Designing a minibinder for a copper(I)-binding protein

The target is a copper(I)-binding protein from Gracilimonas mengyeensis.

Target sequence: MIVGLTIGYTFVACSQEEKLPDVMPTLSGPEEWVRPAVKAGTSAAYFNYINELTIADTLLGVESMMAGITQVHESFKDADGMMAMKHKENVRVPAGDTLRFTQGGLHIMLMQLNEDLTEGDSVEVQLQFRQAGTFTKRLPVTSGSQ

Starting binder sequence: MKKKIEVEIFFTPEYDDLFIEVKKGKKSMSVELPKIKINGKTVYEVVKIDGKEVTARTTPDYKEAIKIFIKIIEEMIKKILQ

Predicted structure:
Amino acid sequence: MIVGLTIGYTFVACSQEEKLPDVMPTLSGPEEWVRPAVKAGTSAAYFNYINELTIADTLLGVESMMAGITQVHESFKDADGMMAMKHKENVRVPAGDTLRFTQGGLHIMLMQLNEDLTEGDSVEVQLQFRQAGTFTKRLPVTSGSQ
Amino acid sequence: MKKKIEVEIFFTPEYDDLFIEVKKGKKSMSVELPKIKINGKTVYEVVKIDGKEVTARTTPDYKEAIKIFIKIIEEMIKKILQ
């Protein structure tokens, strides 16, 4: 005679998908940032913008309340072999393409700054697109990756 | 004949940032020499502003940056006095 205490073991199938973080930090440093700078001085903004439209777009200009002059610049090597930068008035972005603002490439210069930009501050930059209209980007001020 | 201009000079030791603005009446021009990092490397950036015209050059060589900076100051003084 087996005296069995029947413990009802109920499997409640809880459909929870385990979210495995796919962290591949082969790149260090921030993806988007503004470098520190002093009042009246110069800084630069770095980030990516995806044209999610099905047609090409054109960046017509950039602005920031933090700067007297805000311009898109393109790095190039001048005739003397020195790294230089020039104002890029319009930038075309094909449909579905990414506009990259990077060190050593296209970037947004913030000049004649109205105040110091220090680590922990944030800066807004407005991008004026022909098709998409105004896009506002908020960026952290940081020293970036070493 | 002496000619008078206004000069503002700022130096920010934290960034080794030397900034010079020259003014005469409503005209002004500036040149700045910040020390910055690009991809972990220290470089010197010489930025000249003349109205909406901006030019910039970078070099890892401080002596070269200073030579460019001084040349730009001379050019700014000559131009603003014309």
């Amino acid at each position: 005679m087996i005296v069995g205490l029947t413990i009802g073991y109920t499997f409640v199938a809880c459909s929870q998908e385990e979210k495995l973080p796919d962290v591949m930090p082969t790149l260090s440093g921030p993806e988007e940032w503004v470098r520190p700078a002093v009042k009246a001085g110069t800084s630069a903004a770095y980030f990516n913008y995806i044209n999610e439209l099905t047609i090409a777009d054109t960046l017509l200009g950039v602005e920031s309340m933090m700067a007297g002059i805000t311009q898109v610049h393109e790095s190039f090597k001048d005739a003397d072999g020195m790294m230089a930068m020039k104002h890029k008035e319009n930038v075309r972005v094909p449909a579905g393409d990414t506009l990259r603002f990077t060190q050593g490439g296209l970037h947004i210069m913030l000049m004649q700054l109205n105040e110091d930009l220090t680590e922990g501050d944030s800066v807004e930059v407005q991008l004026q697109f022909r098709q998409a209209g105004t896009f506002t980007k908020r960026l952290p001020v940081t020293s970036g990756s070493q | 004949m002496k000619k008078k201009i206004e000069v503002e000079i700022f130096f920010t030791p934290e960034y080794d940032d030397l900034f010079i603005e020259v003014k005469k009446g409503k005209k002004s021009m500036s040149v700045e020499l910040p020390k910055i990092k690009i991809n972990g490397k220290t470089v010197y950036e010489v930025v000249k502003i003349d109205g909406k015209e901006v030019t910039a050059r970078t070099t890892p060589d401080y002596k070269e940056a200073i030579k460019i900076f001084i040349k730009i100051i001379e050019e700014m003084i000559k131009k603003i006095l014309q």

All structures and binding effects described here are predicted by computation, and none is measured in the laboratory.

Step 1. The binder swaps Y to R at position 15 and N to I at position 39. Both are loop residues: Y15 rests against target P36 and V38, and the backbone of N39 hydrogen-bonds to target Q103. Versus the starting design, this variant is predicted to be a much weaker binder, and it is dropped. No reliable bound arrangement emerges. A charged arginine may suit the nonpolar proline and valine poorly, but either swap could be responsible.

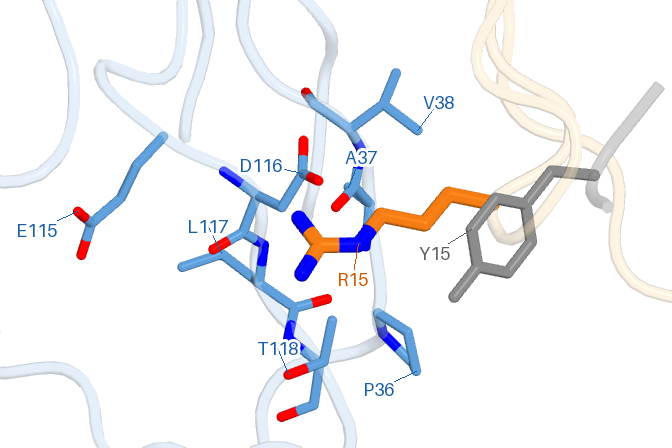
Y to R at position 15, overlaid on the earlier design's pose near target P36, A37 and V38, with the old side chain gray, the new one orange and target residues blue. Here and below, any dashes link polar atoms that lie close in one sampled model; the text goes by what most predictions agree on, which may be fewer bonds.

Step 2. The swaps are E to R at position 32 and N to Y at position 39. E32, in the third strand, lies against target G41 and hydrogen-bonds to both the side chain and backbone of target T42, while N39 bonds to target Q103. Judged against the starting design, the variant's predicted hold is looser, so it is set aside. Y39 keeps the backbone bond and leans on Q103, but R32 makes only a hydrogen bond to the backbone of target A40. Arginine cannot accept hydrogen bonds as glutamate does, making position 32 the likelier culprit.

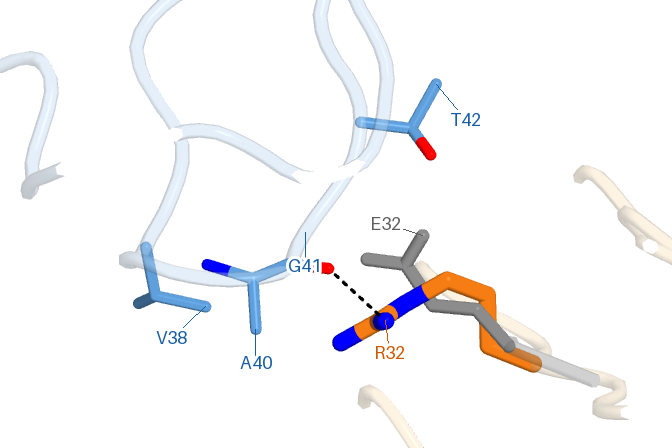
E to R at position 32, with target A40, G41 and T42.

Step 3. The only swap is I to T at position 49, in the fourth strand, where isoleucine nestles against target M111. With this change, the complex is expected to form far less readily, and the starting design stays. The model finds no convincing way to dock the variant. Threonine is branched like isoleucine but smaller and polar, which suggests that M111 needs a substantial hydrophobic partner.

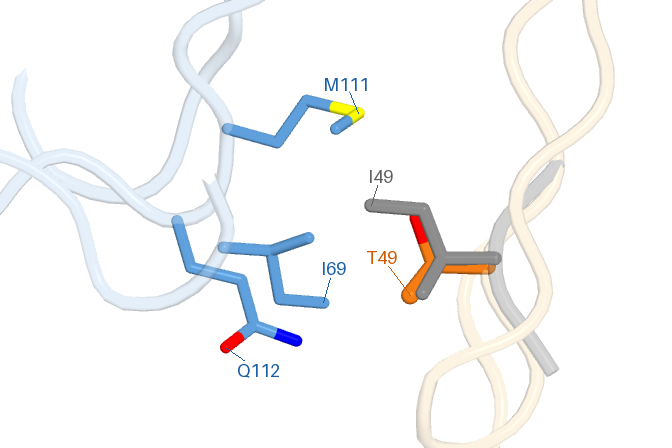
I to T at position 49, with target I69, M111 and Q112.

Step 4. The swap is K to S at position 23, a second-strand site with no lasting contact with the target. It is predicted to improve binding, and the variant becomes the best design so far. S23 makes no lasting contact either, though binder I49 now reaches target Q112 and binder T59 meets target M82. The effect seems indirect, and the contacts do not reveal its cause.

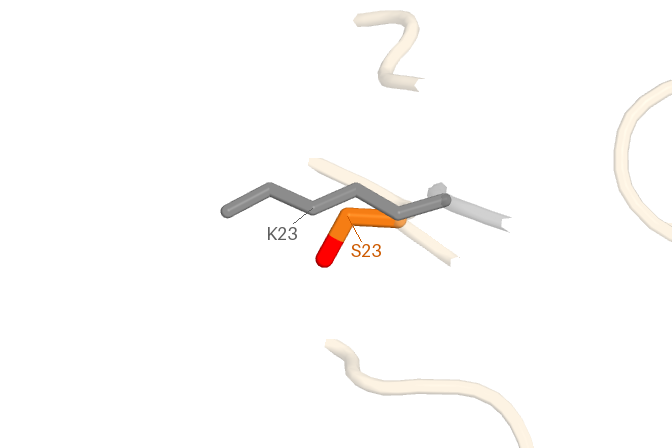
K to S at position 23, with no target residue near enough to draw.

Step 5. The binder is altered by D to L at position 17 and E to F at position 32. D17, in the second strand, only grazes target V38, whereas E32 hydrogen-bonds to target T42. Its modelled grip is greatly loosened, and neither swap is kept. The variant has no dependable pose. Phenylalanine cannot replace glutamate's hydrogen bonds, a plausible cause, although L17 may contribute.

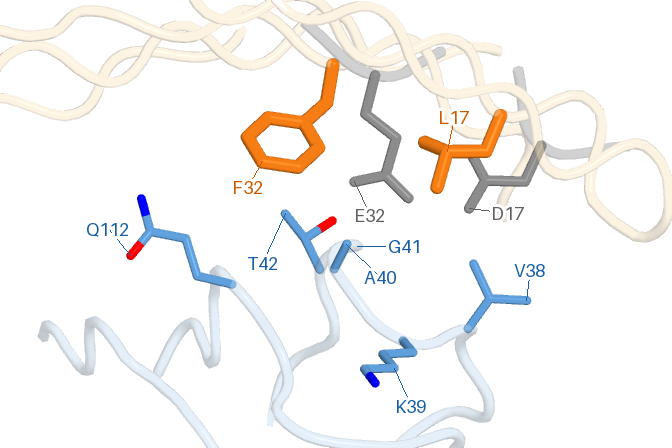
E to F at position 32 and D to L at position 17, with target V38, A40, G41 and T42.

Step 6. The swaps are T to D at position 12, I to L at position 49 and I to V at position 68. T12, in the first strand, touches target V38; I49 touches target M111 and Q112; and I68, in the helix, touches target M82. As I read the prediction, the set is a loss for binding, and it is discarded. Each new residue keeps the same partners, so the contacts leave the loss unexplained. A charge beside valine or a poorer fit against either methionine could matter.

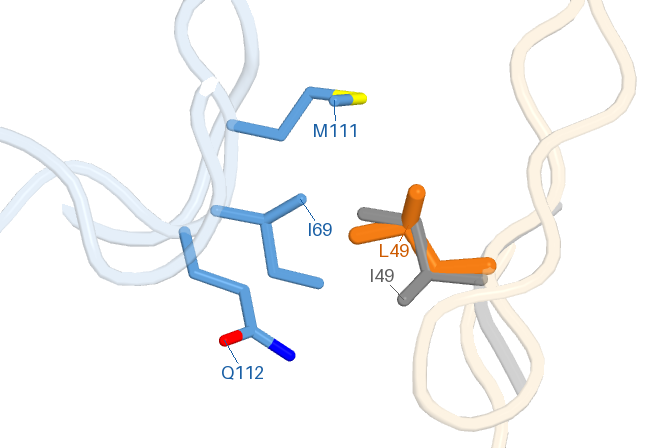
I to L at position 49, with target I69, M111 and Q112.

Step 7. The fifth strand takes R to K at position 57 and T to S at position 58. In the best design so far, R57 lies against target M82 and A84, and T58 pairs backbone to backbone with target M83. Versus that design, the variant is predicted to be the stronger binder, and both swaps carry forward. S58 preserves the pairing. K57 keeps both neighbours and forms a salt bridge with target D78, as arginine did in the starting design. Restoring that charge pair may explain the gain, though the swaps are not tested apart.

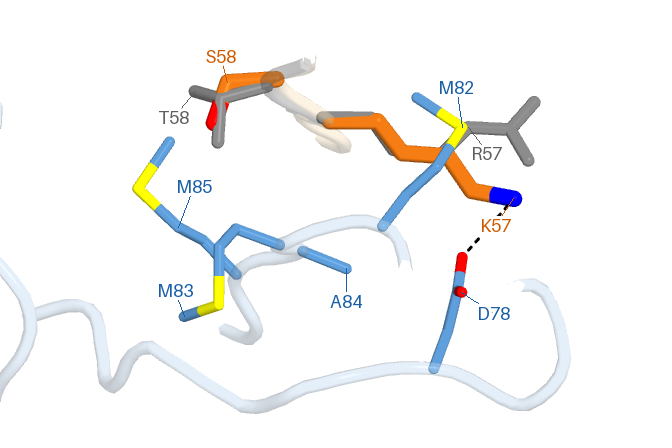
R to K at position 57 and T to S at position 58, with target D78, M82, M83 and A84.

Step 8. The swaps are F to Y at position 10, S to Y at position 58 and E to K at position 75. S58 pairs with the backbone of target M83, while F10 in the first strand and E75 in the helix make no regular target contact. Judged against the best design so far, the computed hold is far looser, and the variant is dropped. Y58 keeps the pairing and presses on target M83, A84 and M85, but the binder shifts and its K57 loses target A84. The bulky ring may pry the interface out of place, though the other swaps could also act through the fold.

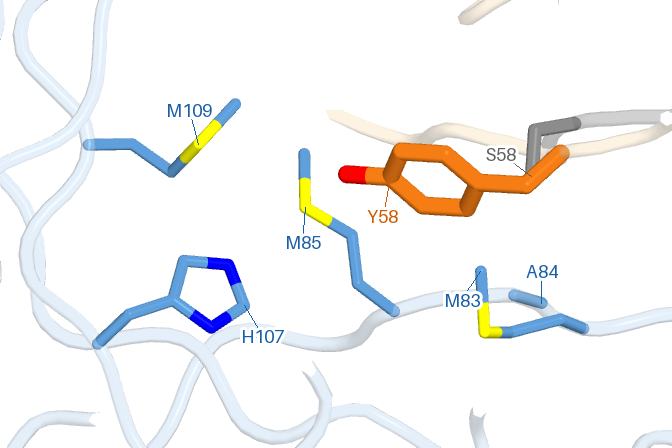
S to Y at position 58, with target M83, A84 and M85.

Step 9. The swaps are Y to F at position 15, P to M at position 34 and E to R at position 64. Y15 covers target P36, A37 and V38; P34, in the third strand, has no stable target contact; and E64, in the helix, touches target M82. With these changes, the complex is expected to form more readily, and all three are kept. F15 and R64 retain their partners, M34 reaches target T42, and the binder settles differently, with its D17 now against target V38. Methionine's reach and the removal of proline from a strand may both help, but no single swap can be credited.

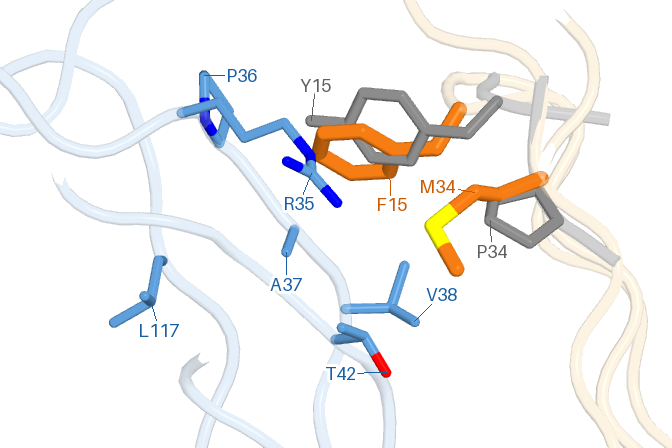
Y to F at position 15 and P to M at position 34, with target P36, A37, V38 and T42.

Step 10. The swaps are K to E at position 37 and E to D at position 45. K37, in the third strand, bonds through its backbone to target Q103. E45, in the fourth, forms a salt bridge with target R35 and rests on target M85. The pair is predicted to impair binding and is not kept. D45 loses the bridge and merely brushes M85, probably because aspartate is one carbon shorter. E37 and binder N39 both lose their bonds to Q103, and binder K57 leaves target A84. A new contact between binder I38 and target W33 apparently cannot compensate.

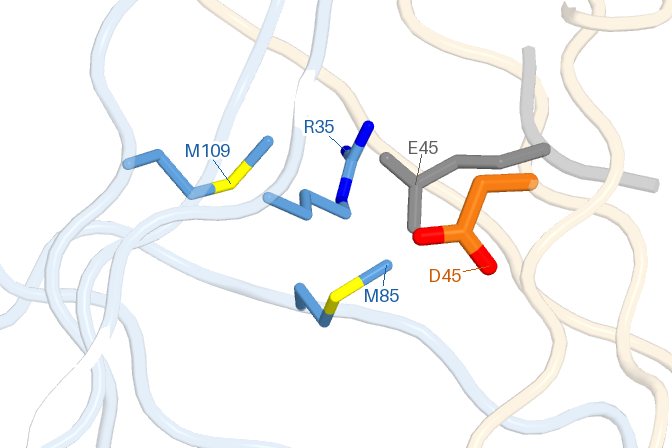
E to D at position 45, with target R35, M85 and M109.

Step 11. The binder is altered by F to L at position 10, K to R at position 37 and N to L at position 39. F10 has no regular target contact, while K37 and N39 hydrogen-bond to target Q103. The predicted grip stays about as it was, so the best design so far stands. R37 and L39 keep the backbone bonds, which need no particular side chain. L39 trades asparagine's side-chain bond for packing against Q103, and R37 reaches target Q146. Binder V54 gains target I69 as binder K57 loses target M82, so small changes may cancel.

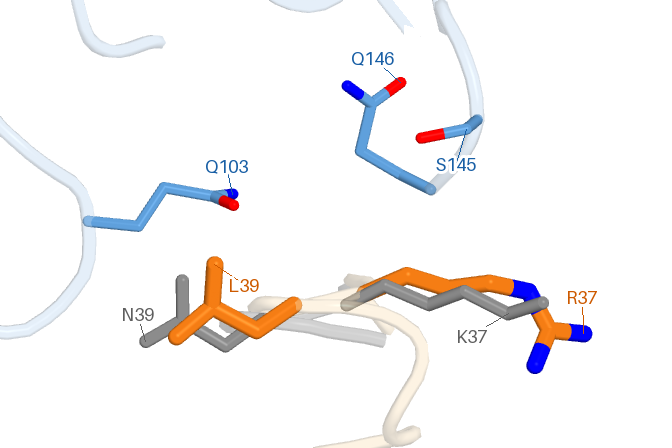
K to R at position 37 and N to L at position 39, with target Q103, S145 and Q146.

Step 12. The swaps are K to S at position 2, I to E at position 38 and A to G at position 56. K2 has no lasting target contact, and I38, in the third strand, leans on target Q103. A56, in the fifth, touches target M85 and pairs with its backbone. I read the prediction as roughly a non-event for binding, and nothing carries forward. E38 stays on Q103 and adds a hydrogen bond to the backbone of target G104. G56 gives up the packing but keeps the pairing, probably the more important interaction.

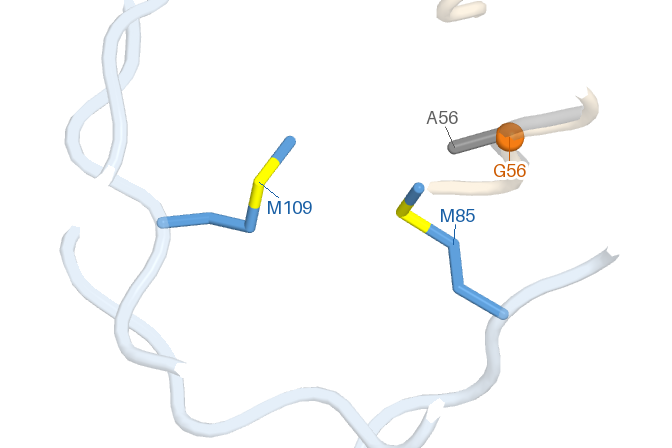
A to G at position 56, with target M85 and M109.

Step 13. The swaps are G to A at position 51, a loop site that skims target I69, and A to G at position 56, which rests on and pairs with target M85. Versus the best design so far, the variant is predicted to be about as good a binder, and it is not adopted. A51 still only skims I69, and G56 again keeps the backbone pairing. Alanine's methyl group at position 56 seems to add little.

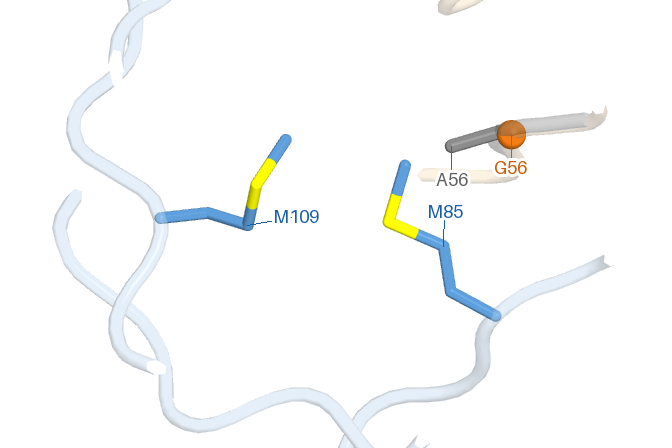
A to G at position 56, beside target M85 and M109.

Step 14. The swaps are T to I at position 12, F to D at position 15 and K to M at position 57. T12 touches target V38, F15 covers target P36 to V38, and K57 bridges to target D78 while lying on target M82 and A84. Judged against the best design so far, the modelled hold is looser, and the variant is set aside. I12 keeps its contact, but D15 loses the whole patch, binder D17 leaves V38, and M57 retains only M82. Losing the ring, the positive charge or both probably accounts for the decline.

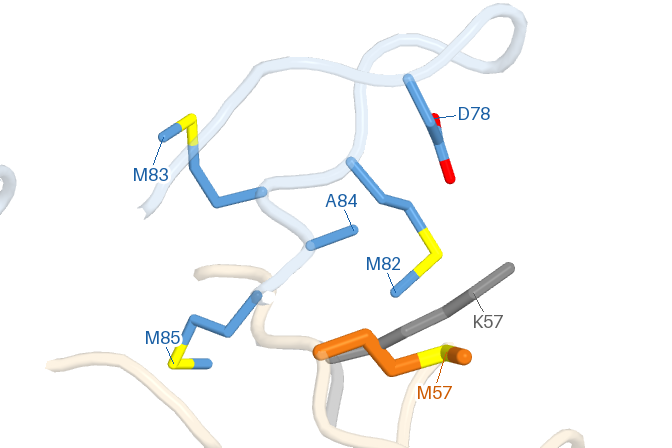
K to M at position 57, with target D78, M82 and A84.

Step 15. The swaps are F to L at position 10, which has no regular target contact, and E to D at position 32, which rests on target G41 and hydrogen-bonds to target T42. With these changes, the complex is expected to form less readily, so neither is kept. D32 makes only glancing contact with target A40 to T42, and binder D17 slips off target V38. Since L10 was tolerated in step 11, the likely cause is that aspartate has the charge but lacks the reach.

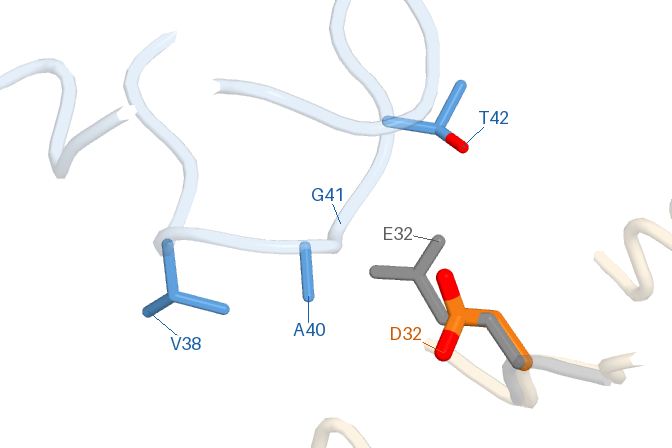
E to D at position 32, with target A40, G41 and T42.

Step 16. The swaps are K to E at position 37, I to E at position 38 and V to L at position 54. K37 and I38 both contact target Q103, and V54, in the fifth strand, sits against target H73 and M111. Together the swaps are predicted to impair binding, and they are dropped. All three positions keep their partners, and only binder F15 loses one, target A37, so the contacts explain little. Adjacent negative charges or crowding by leucine are possible causes.

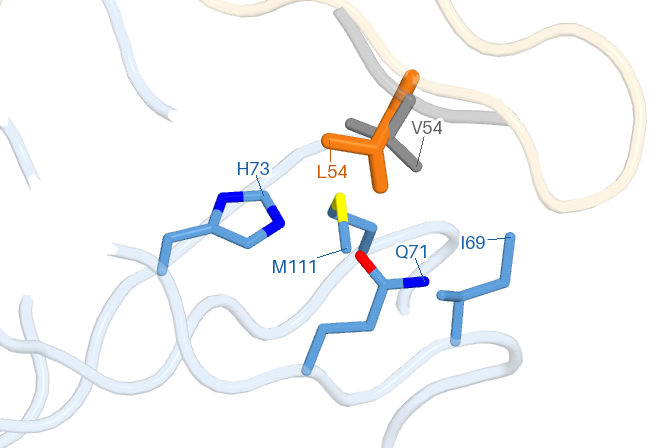
V to L at position 54, with target Q71, H73 and M111.

The best design overall comes from step 9. It carries K to S at position 23, R to K at 57, T to S at 58, Y to F at 15, P to M at 34 and E to R at 64. It is predicted to bind far better than the starting design, with a confidently modelled interface.

Final binder sequence: MKKKIEVEIFFTPEFDDLFIEVSKGKKSMSVELMKIKINGKTVYEVVKIDGKEVTAKSTPDYKRAIKIFIKIIEEMIKKILQ

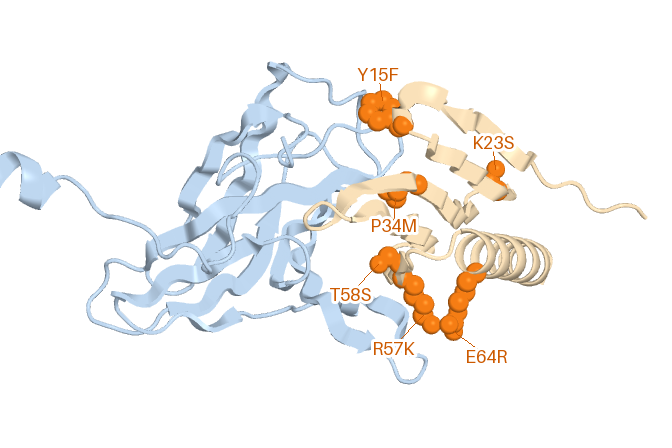
The whole final complex, with the target pale blue, the binder pale orange and the side chains that differ from the start as orange spheres.

For this target, the predictions favor hydrophobic cover for its nonpolar patches: isoleucine at binder position 49 and valine at 54 against target M111, and an aromatic ring at 15 over target P36 to V38. They favor charged side chains long enough to reach their partners: glutamate at 32 for target T42, glutamate at 45 for target R35, and lysine at 57 for target D78. Small residues at 56 and 58 suit the backbone pairing with target M85 and M83, while 37 and 39 can vary somewhat if their backbone bonds to target Q103 survive. Serine at 23 helps for reasons that remain unclear, and methionine at 34 belongs to a favorable combination.

The predictions argue most directly against a small polar residue at 49. With less certainty, because those swaps come in groups, they also discourage replacing or shortening the glutamates at 32 and 45, putting a charge at 15, removing the charge at 57, placing glutamate at 37 or adding a bulky ring at 58.